Editing a minibinder against a Spo0A homolog

The starting design is a helical minibinder of 64 residues, and its target is a bacterial homolog of stage 0 sporulation protein A (Spo0A). Every structure and every effect on binding described here is computed, not measured.

Target sequence: MAKNIRVLIVEDHDMARMGLSVVLGNHPNIEVVAMCADGQDGVDKALELIPDVVVMDIGLPTIDGIEATKRIKASNNKIKVLMYTSREDEDDIFDSFQAGADGYITKGATSEQTVSAVLAVSEGAGWLDPAIAKVVLTNIRRTNTNTERKGEINYKLGKNLYGLTEREMEVLALIVDGLTNPQIAEKLVITISTTKTHVHSILQKLYVNTRSKAISMAMKEGLV

Starting design: MEEDLEFVVRELKRLAKEKGVSIDEVFDTPEGRPLKVLYQYYRAEVYGLEYVTREEAKRYVEEN

This is the structural model for those sequences.
């Protein structure tokens, strides 16, 4: 009963950070051992203090919370990470769990839900609410249904709908296949800088702001 | 809900076979981590439990 669950809070907004400290610190089994305002400091403190749970916002200066989570889990996977954020973008949710997040809770959660999530995650449970669970499941099902694409690039469709060049379509196909910018550069025998330029142009021409959204659109529209 | 749990279990077993590793090892891969959390969530929901820990999840998969 008297186990003291040690919690690190990583949140750059002063009021949110202090609010979490009060909510969690009022619980008899929870001790807030530190608070950080940026992602890199959060990683350093997590590895220094070895908390039981890190409450991690995504939108952080220096590195974001997804990258911070990845680094913490790569160094010590016994440290549990609960994402605590206002961000509900499907890619952020899925990427958080791939990085090693043990739970995902939005900032609209009640004090009771927040405490329950910390307690559950500290015991090795995964914590989701129903809407988040659906997003993750849908992402996995969509990925599996698209693993058998024909491998043909619809150059004419990409040009006609979005003004994509043949080269941009080739880069887009490799993006959809999951290649990183260095891997694309190697495969096409171009520089990483040139690859980044192509990726930027593709995002602008597709009217999306992330790589993941470009992948989703390209597959939905049959471009590649 | 039970269909979603069955899908998640099937995917975990598929990944374990594909990678040639145990379920516990799959849970720590980038591909398996989302499935682990979904398994814990859906199992808790299907059986009316508050939550399912990693050790409980591992034990049940190994026994079934």
């Amino acid at each position: 009963m008297a186990k003291n669950i040690r919690v690190l809070i990583v949140e750059d907004h002063d009021m949110a950070r202090m609010g979490l400290s009060v909510v969690l610190g009022n619980h008899p089994n929870i001790e807030v051992v530190a608070m950080c305002a940026d992602g890199q400091d959060g990683v350093d403190k997590a590895l220094e203090l070895i908390p039981d749970v890190v409450v991690m916002d995504i939108g952080l200066p220096t590195i974001d919370g997804i990258e911070a989570t990845k680094r913490i889990k790569a160094s010590n996977n016994k440290i549990k990470v609960l994402m605590y954020t206002s961000r509900e973008d499907e890619d952020d949710i899925f990427d958080s769990f791939q990085a090693g997040a043990d739970g995902y809770i939005t900032k609209g959660a009640t004090s009771e839900q927040t405490v329950s999530a910390v307690l559950a995650v500290s015991e090795g449970a995964g914590w989701l609410d129903p809407a988040i669970a659906k997003v993750v499941l849908t992402n996995i099902r969509r990925t599996n249904t698209n693993t058998e694409r024909k491998g043909e690039i619809n150059y004419k469709l990409g040009k006609n709908l979005y003004g994509l060049t043949e080269r941009e379509m080739e880069v887009l196909a490799l993006i959809v296949d999951g290649l990183t910018n260095p891997q694309i550069a190697e495969k096409l025998v171009i520089t990483i800088s040139t690859t980044k330029t192509h990726v930027h142009s593709i995002l602008q021409k597709l009217y999306v702001n992330t790589r993941s959204k470009a992948i989703s659109m390209a597959m939905k529209e049959g471009l590649v | 809900m039970e269909e979603d749990l069955e899908f998640v279990v099937r995917e975990l077993k598929r990944l374990a076979k594909e990678k040639g590793v145990s379920i516990d090892e799959v849970f720590d891969t980038p591909e398996g981590r989302p499935l682990k959390v979904l398994y814990q969530y859906y199992r808790a929901e299907v059986y009316g439990l508050e939550y399912v820990t990693r050790e409980e999840a591992k034990r049940y998969v190994e026994e079934n």

The binder's third helix lies across a largely nonpolar surface. Its Pro34 and Val37 meet the patch around target Phe97, while its Leu35, Leu38, Tyr41 and Tyr42 cover the stretch from target Leu128 to Ile140. On the same helix, Arg33 and Gln40 hydrogen-bond to the target backbone, and Lys36 forms a salt bridge with target Asp102.

The binder's first helix adds Asp4, Phe7 and Glu11 along target Leu137 to Asn144, and binder Tyr51 and Arg54 hold the region around target Gly124. Each design is made from, and compared with, the best so far, called the reference.

1. The Q40N variant is predicted to bind less strongly. Binder Gln40 hydrogen-bonds to the backbone of target Gly124 and Gly126. Asparagine keeps the amide but is one carbon shorter, so it may fall short of that loop, although the variant cannot be placed reliably enough to tell. The starting design remains the reference.

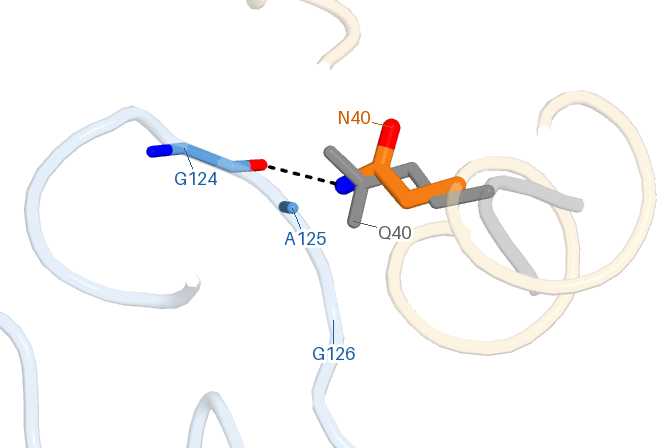
Q40N beside target Gly124, Ala125 and Gly126, with the old side chain gray, the new one orange and target residues blue. These views use one predicted model apiece and draw its polar contacts as dashes; a bond that most other predictions lack is treated as absent in the text.

2. If R14Q+R33H+Q40R+K58V is made, binding is expected to be poorer. Binder Arg14 only grazes target Asn144 and binder Lys58 has no lasting partner, whereas Arg33 and Gln40 both bond to the target backbone. Disturbing those bonds is a plausible cause, but the new arrangement is uncertain and no edit can be singled out. All are dropped.

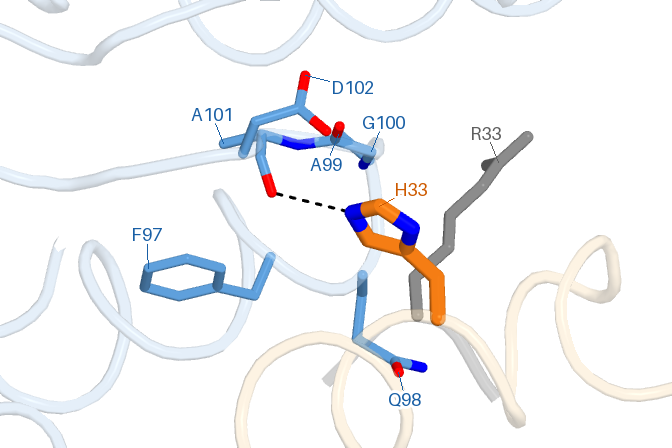
R33H with target residues Phe97 through Asp102.

3. The predicted outcome of F7L+P34I+L38Y+Y51H is a large loss of binding. Each edit alters a packing residue: binder Phe7 and Leu38 share target Leu137, binder Pro34 rests against target Phe94 and Phe97, and binder Tyr51 covers target Ala120. Changing so many shapes together may spoil the fit. No dependable complex emerges, and the reference stands.

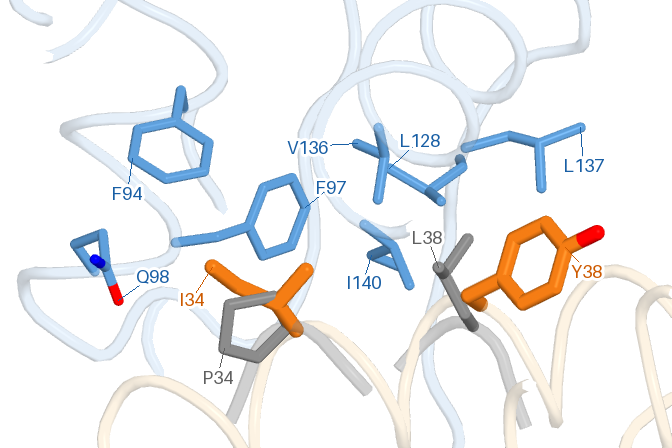
P34I+L38Y with target Phe94, Phe97, Val136, Leu137 and Ile140.

4. With F7V, the modelled interaction is undermined. The ring of binder Phe7 spans target Leu137, Ile140 and Arg141. Valine is also hydrophobic, but is probably too short to reach across them from the first helix. Its own contacts are unresolved, and Phe7 stays.

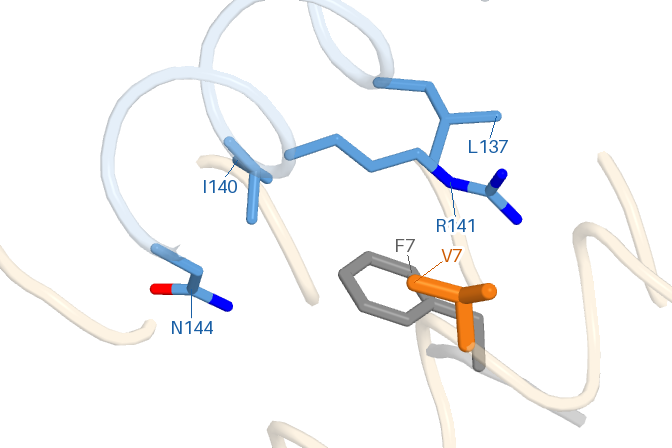
F7V, overlaid on the earlier pose, with target Leu137, Ile140, Arg141 and Asn144.

5. E11Q greatly improves predicted affinity. Binder Glu11 hydrogen-bonds to target Asn144, while the neutral Gln11 only brushes it, and the binder shifts on the target. Removing a charge may favor that new seating, but the local contacts do not explain the gain. This design becomes the reference.

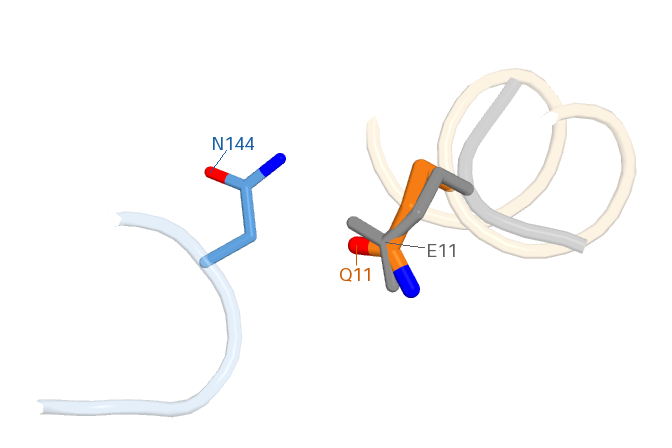
E11Q beside target Asn144.

6. The L35Y+Y51L+T53S+R54Q variant is predicted to bind far less strongly. In the reference, binder Leu35 touches target Ile140, and binder Tyr51, Thr53 and Arg54 line the region around target Gly124. Arg54 bonds through its backbone, which glutamine could also do, so extra bulk at 35 or the missing ring at 51 seem likelier causes. Without a trustworthy structure this is conjecture, and none of the edits is kept.

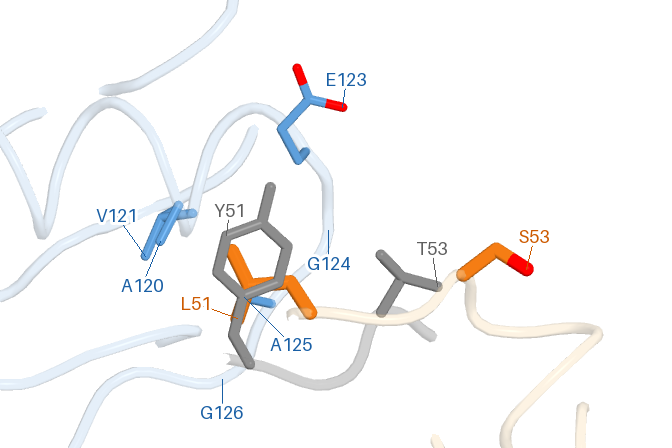
Y51L+T53S, overlaid on the earlier pose, with target Ala120, Val121 and Glu123 through Gly126.

7. If Q40K is made, binding is predicted to be much poorer. The amide of binder Gln40 can both donate and accept hydrogen bonds, which suits the backbone at target Gly124 and Gly126. Lysine is longer, charged and only a donor, so it presumably fits that loop badly. The variant has no clear placement and is set aside.

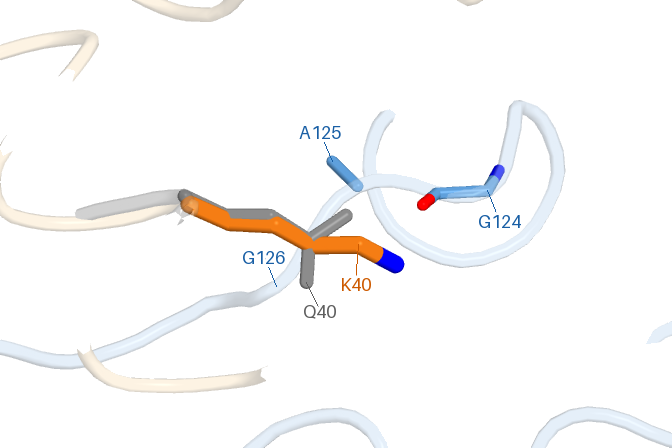
Q40K, overlaid on the earlier pose, with target Gly124, Ala125 and Gly126.

8. The expected outcome of L38E is a large loss of binding. Binder Leu38 nestles among target Ala133, Val136 and Leu137. Where glutamate would settle is unclear, but in the same spot it would have to shed water with only nonpolar side chains around it. The reference is unchanged.

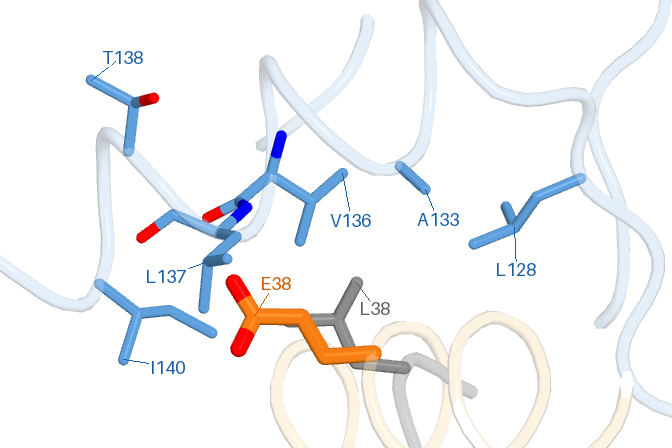
L38E, overlaid on the earlier pose, with target Leu128, Ala133, Val136, Leu137 and Ile140.

9. With L38K, the computed interaction is severely undermined. This puts the opposite charge against the same nonpolar patch, again without a credible complex. Since both signs fare badly, the likely problem is burying any charge in place of leucine's packing. Binder Leu38 stays.

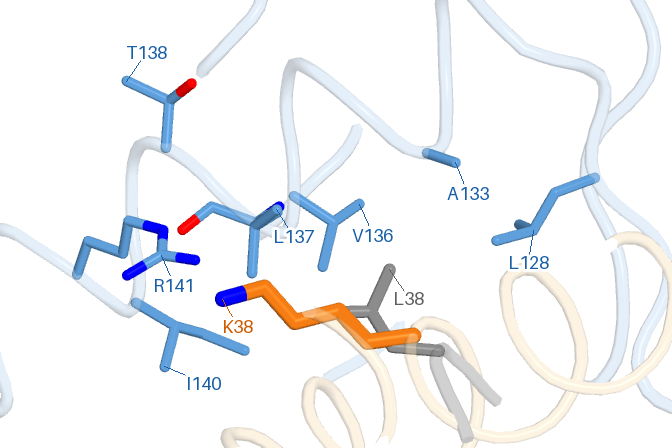
L38K, overlaid on the earlier pose, with target Ala133, Val136, Leu137, Ile140 and Arg141.

10. Y51E sharply weakens predicted affinity. Binder Tyr51 extends from a loop to lie on target Ala120, Glu123 and Ala125. Glutamate gives up that broad aromatic face and may be repelled by Glu123, though its position is uncertain. The edit is discarded.

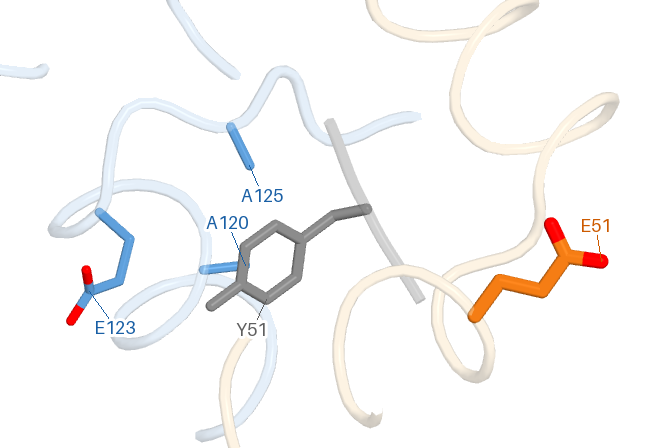
Y51E, overlaid on the earlier pose, with target Ala120, Glu123 and Ala125.

11. The L35A variant is expected to bind more strongly. Binder Leu35 presses against target Ile140, which alanine scarcely reaches. Less contact does not itself explain a gain, but a small, helix-friendly residue may leave its neighbors more room to settle. The reference now carries E11Q+L35A.

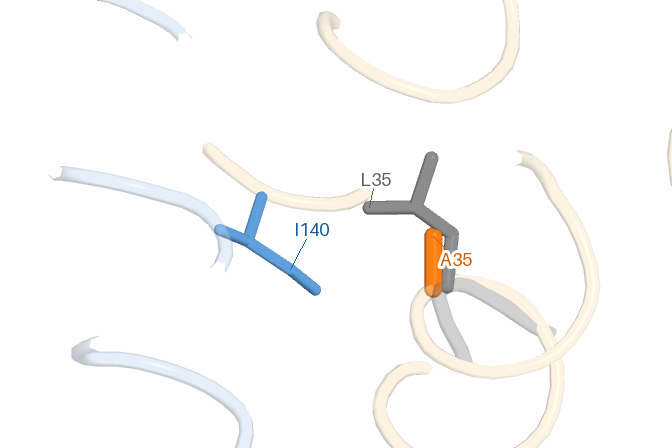
L35A beside target Ile140.

12. If Q11E+Y39V+R43Q+K58L is made, binding is predicted to be better. Binder Gln11, which in the current reference hydrogen-bonds to target Asn144, reverts to a glutamate that now leans on target Ile140. Binder Pro34 also gains contact with Ile140, while binder Lys36 loses its salt bridge to target Asp102. Binder positions 39, 43 and 58 make no persistent target contact before or after, so any effect from them is presumably indirect. No single edit can take the credit, and all pass into the new reference.

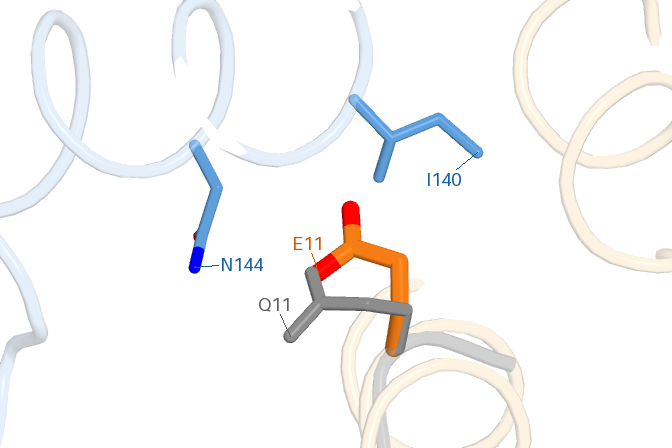
Q11E, with the old binder overlaid on the new pose, beside target Ile140 and Asn144.

13. The predicted outcome of E6R+A35L+Q40L+Y47F is a loss of binding. Binder Leu40 still touches target Gly126, but its side chain cannot hydrogen-bond to the loop. Binder Leu35 regains target Ile140 as binder Glu11 and Pro34 lose it, which suggests competition for that surface. The salt bridge from binder Lys36 returns, binder Tyr41 leaves target Asp129, and binder positions 6 and 47 stay off the interface. The lost hydrogen bonds and the restored bulk could both contribute, and the reference holds.

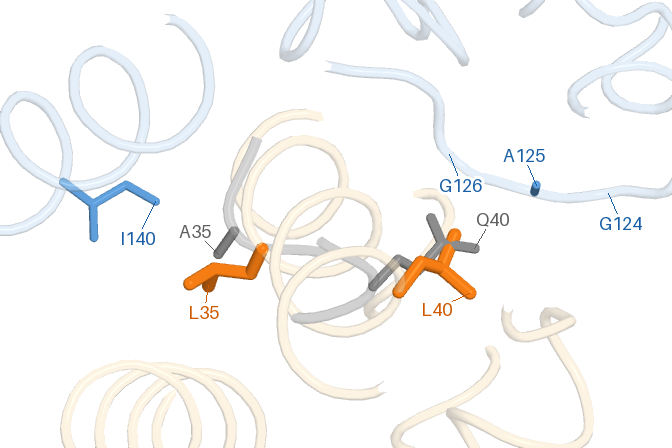
Q40L+A35L with target Gly124, Ala125, Gly126 and Ile140.

14. With Q40S, the interaction is expected to suffer. The bonds from binder Gln40 to target Gly124 and Gly126 disappear, leaving serine in faint contact with Gly126. Polarity without reach appears insufficient here, so Gln40 is kept.

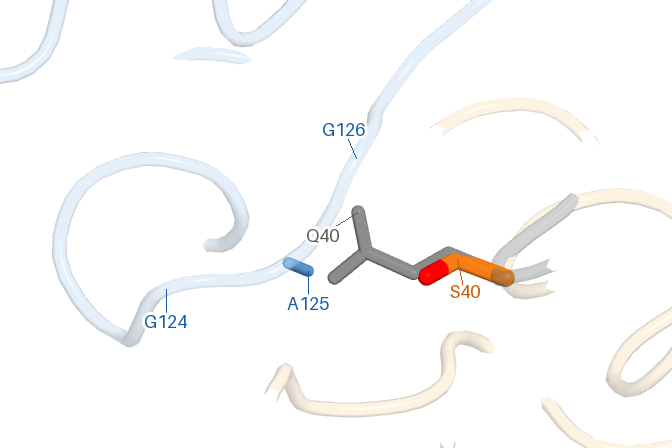
Q40S with target Gly124, Ala125 and Gly126.

15. Y42I weakens computed affinity. Binder Tyr42 rests on target Leu137, whereas isoleucine makes no sustained contact, and binder Pro34 also slips off target Ile140. The shorter, branched side chain probably cannot bridge the gap that the ring does. Tyr42 is retained.

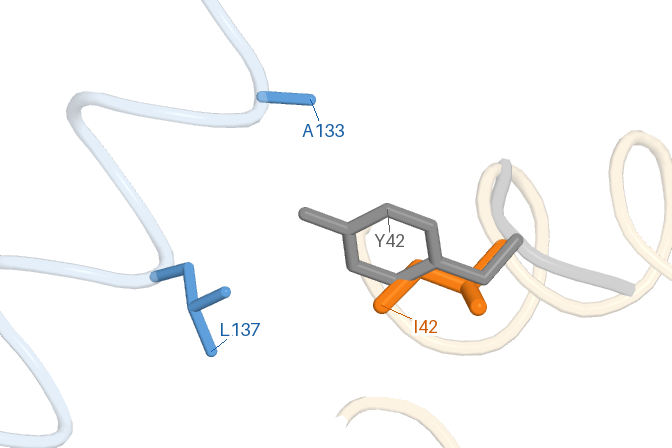
Y42I with target Ala133 and Leu137.

16. The R33H variant is predicted to bind about as strongly. Binder Arg33 hydrogen-bonds to the backbone of target Gln98 and lies along Gln98 to Gly100. Histidine instead bonds to the backbone of target Gly100 and Ala101 and sits against Phe97 and Gly100, while binder Pro34 loses target Ile140. One set of contacts seems to replace the other, and the reference keeps Arg33.

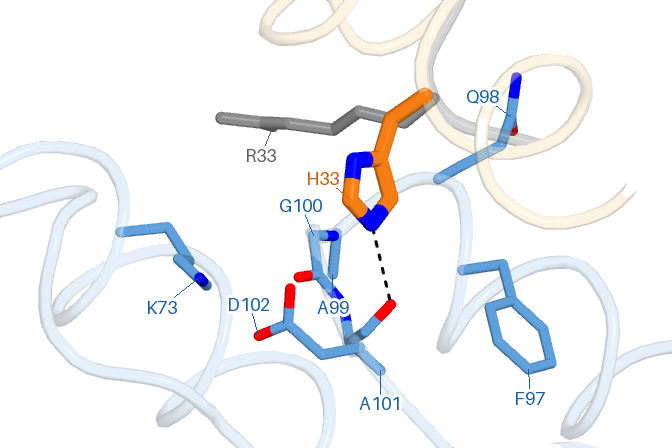
R33H with target Lys73 and Phe97 through Asp102.

The best design overall is design 12, which is predicted to bind far better than the start. Because binder position 11 returns to glutamate, its net edits are L35A+Y39V+R43Q+K58L.

Final design: MEEDLEFVVRELKRLAKEKGVSIDEVFDTPEGRPAKVLVQYYQAEVYGLEYVTREEALRYVEEN

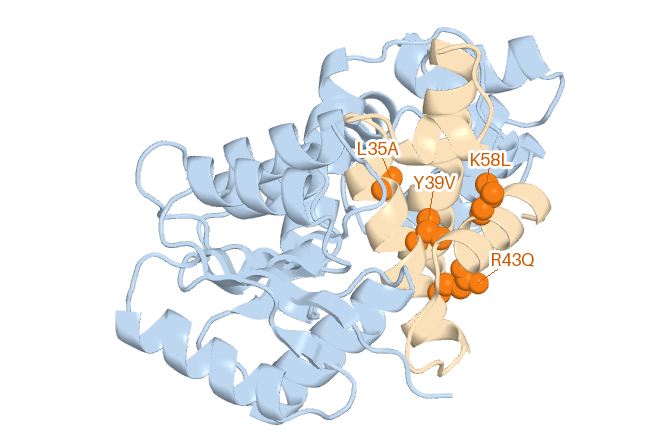
The final complex, with the target pale blue, the binder pale orange and side chains that differ from the start as orange spheres.

Against this target, the predictions favor a binder that covers the nonpolar surface from target Phe94 and Phe97 across to Leu137 and Ile140. Binder Pro34, Val37, Leu38 and Tyr41 supply much of that packing, and position 38 does best as leucine, with either charge to be avoided. Aromatic rings are preferred at binder positions 7, 42 and 51, over smaller aliphatic residues at the first two and over an acid at the last. More bulk does not always help, since alanine is favored over leucine at binder position 35.

Around that patch, the predictions favor hydrogen bonds to the target's backbone. Binder position 40 calls for glutamine's length and amide, as every design with a shorter, charged or nonpolar replacement fares worse, while position 33 accepts arginine or histidine. The salt bridge to target Asp102 appears dispensable, and the choice between glutamine and glutamate at binder position 11 may depend on the rest of the sequence.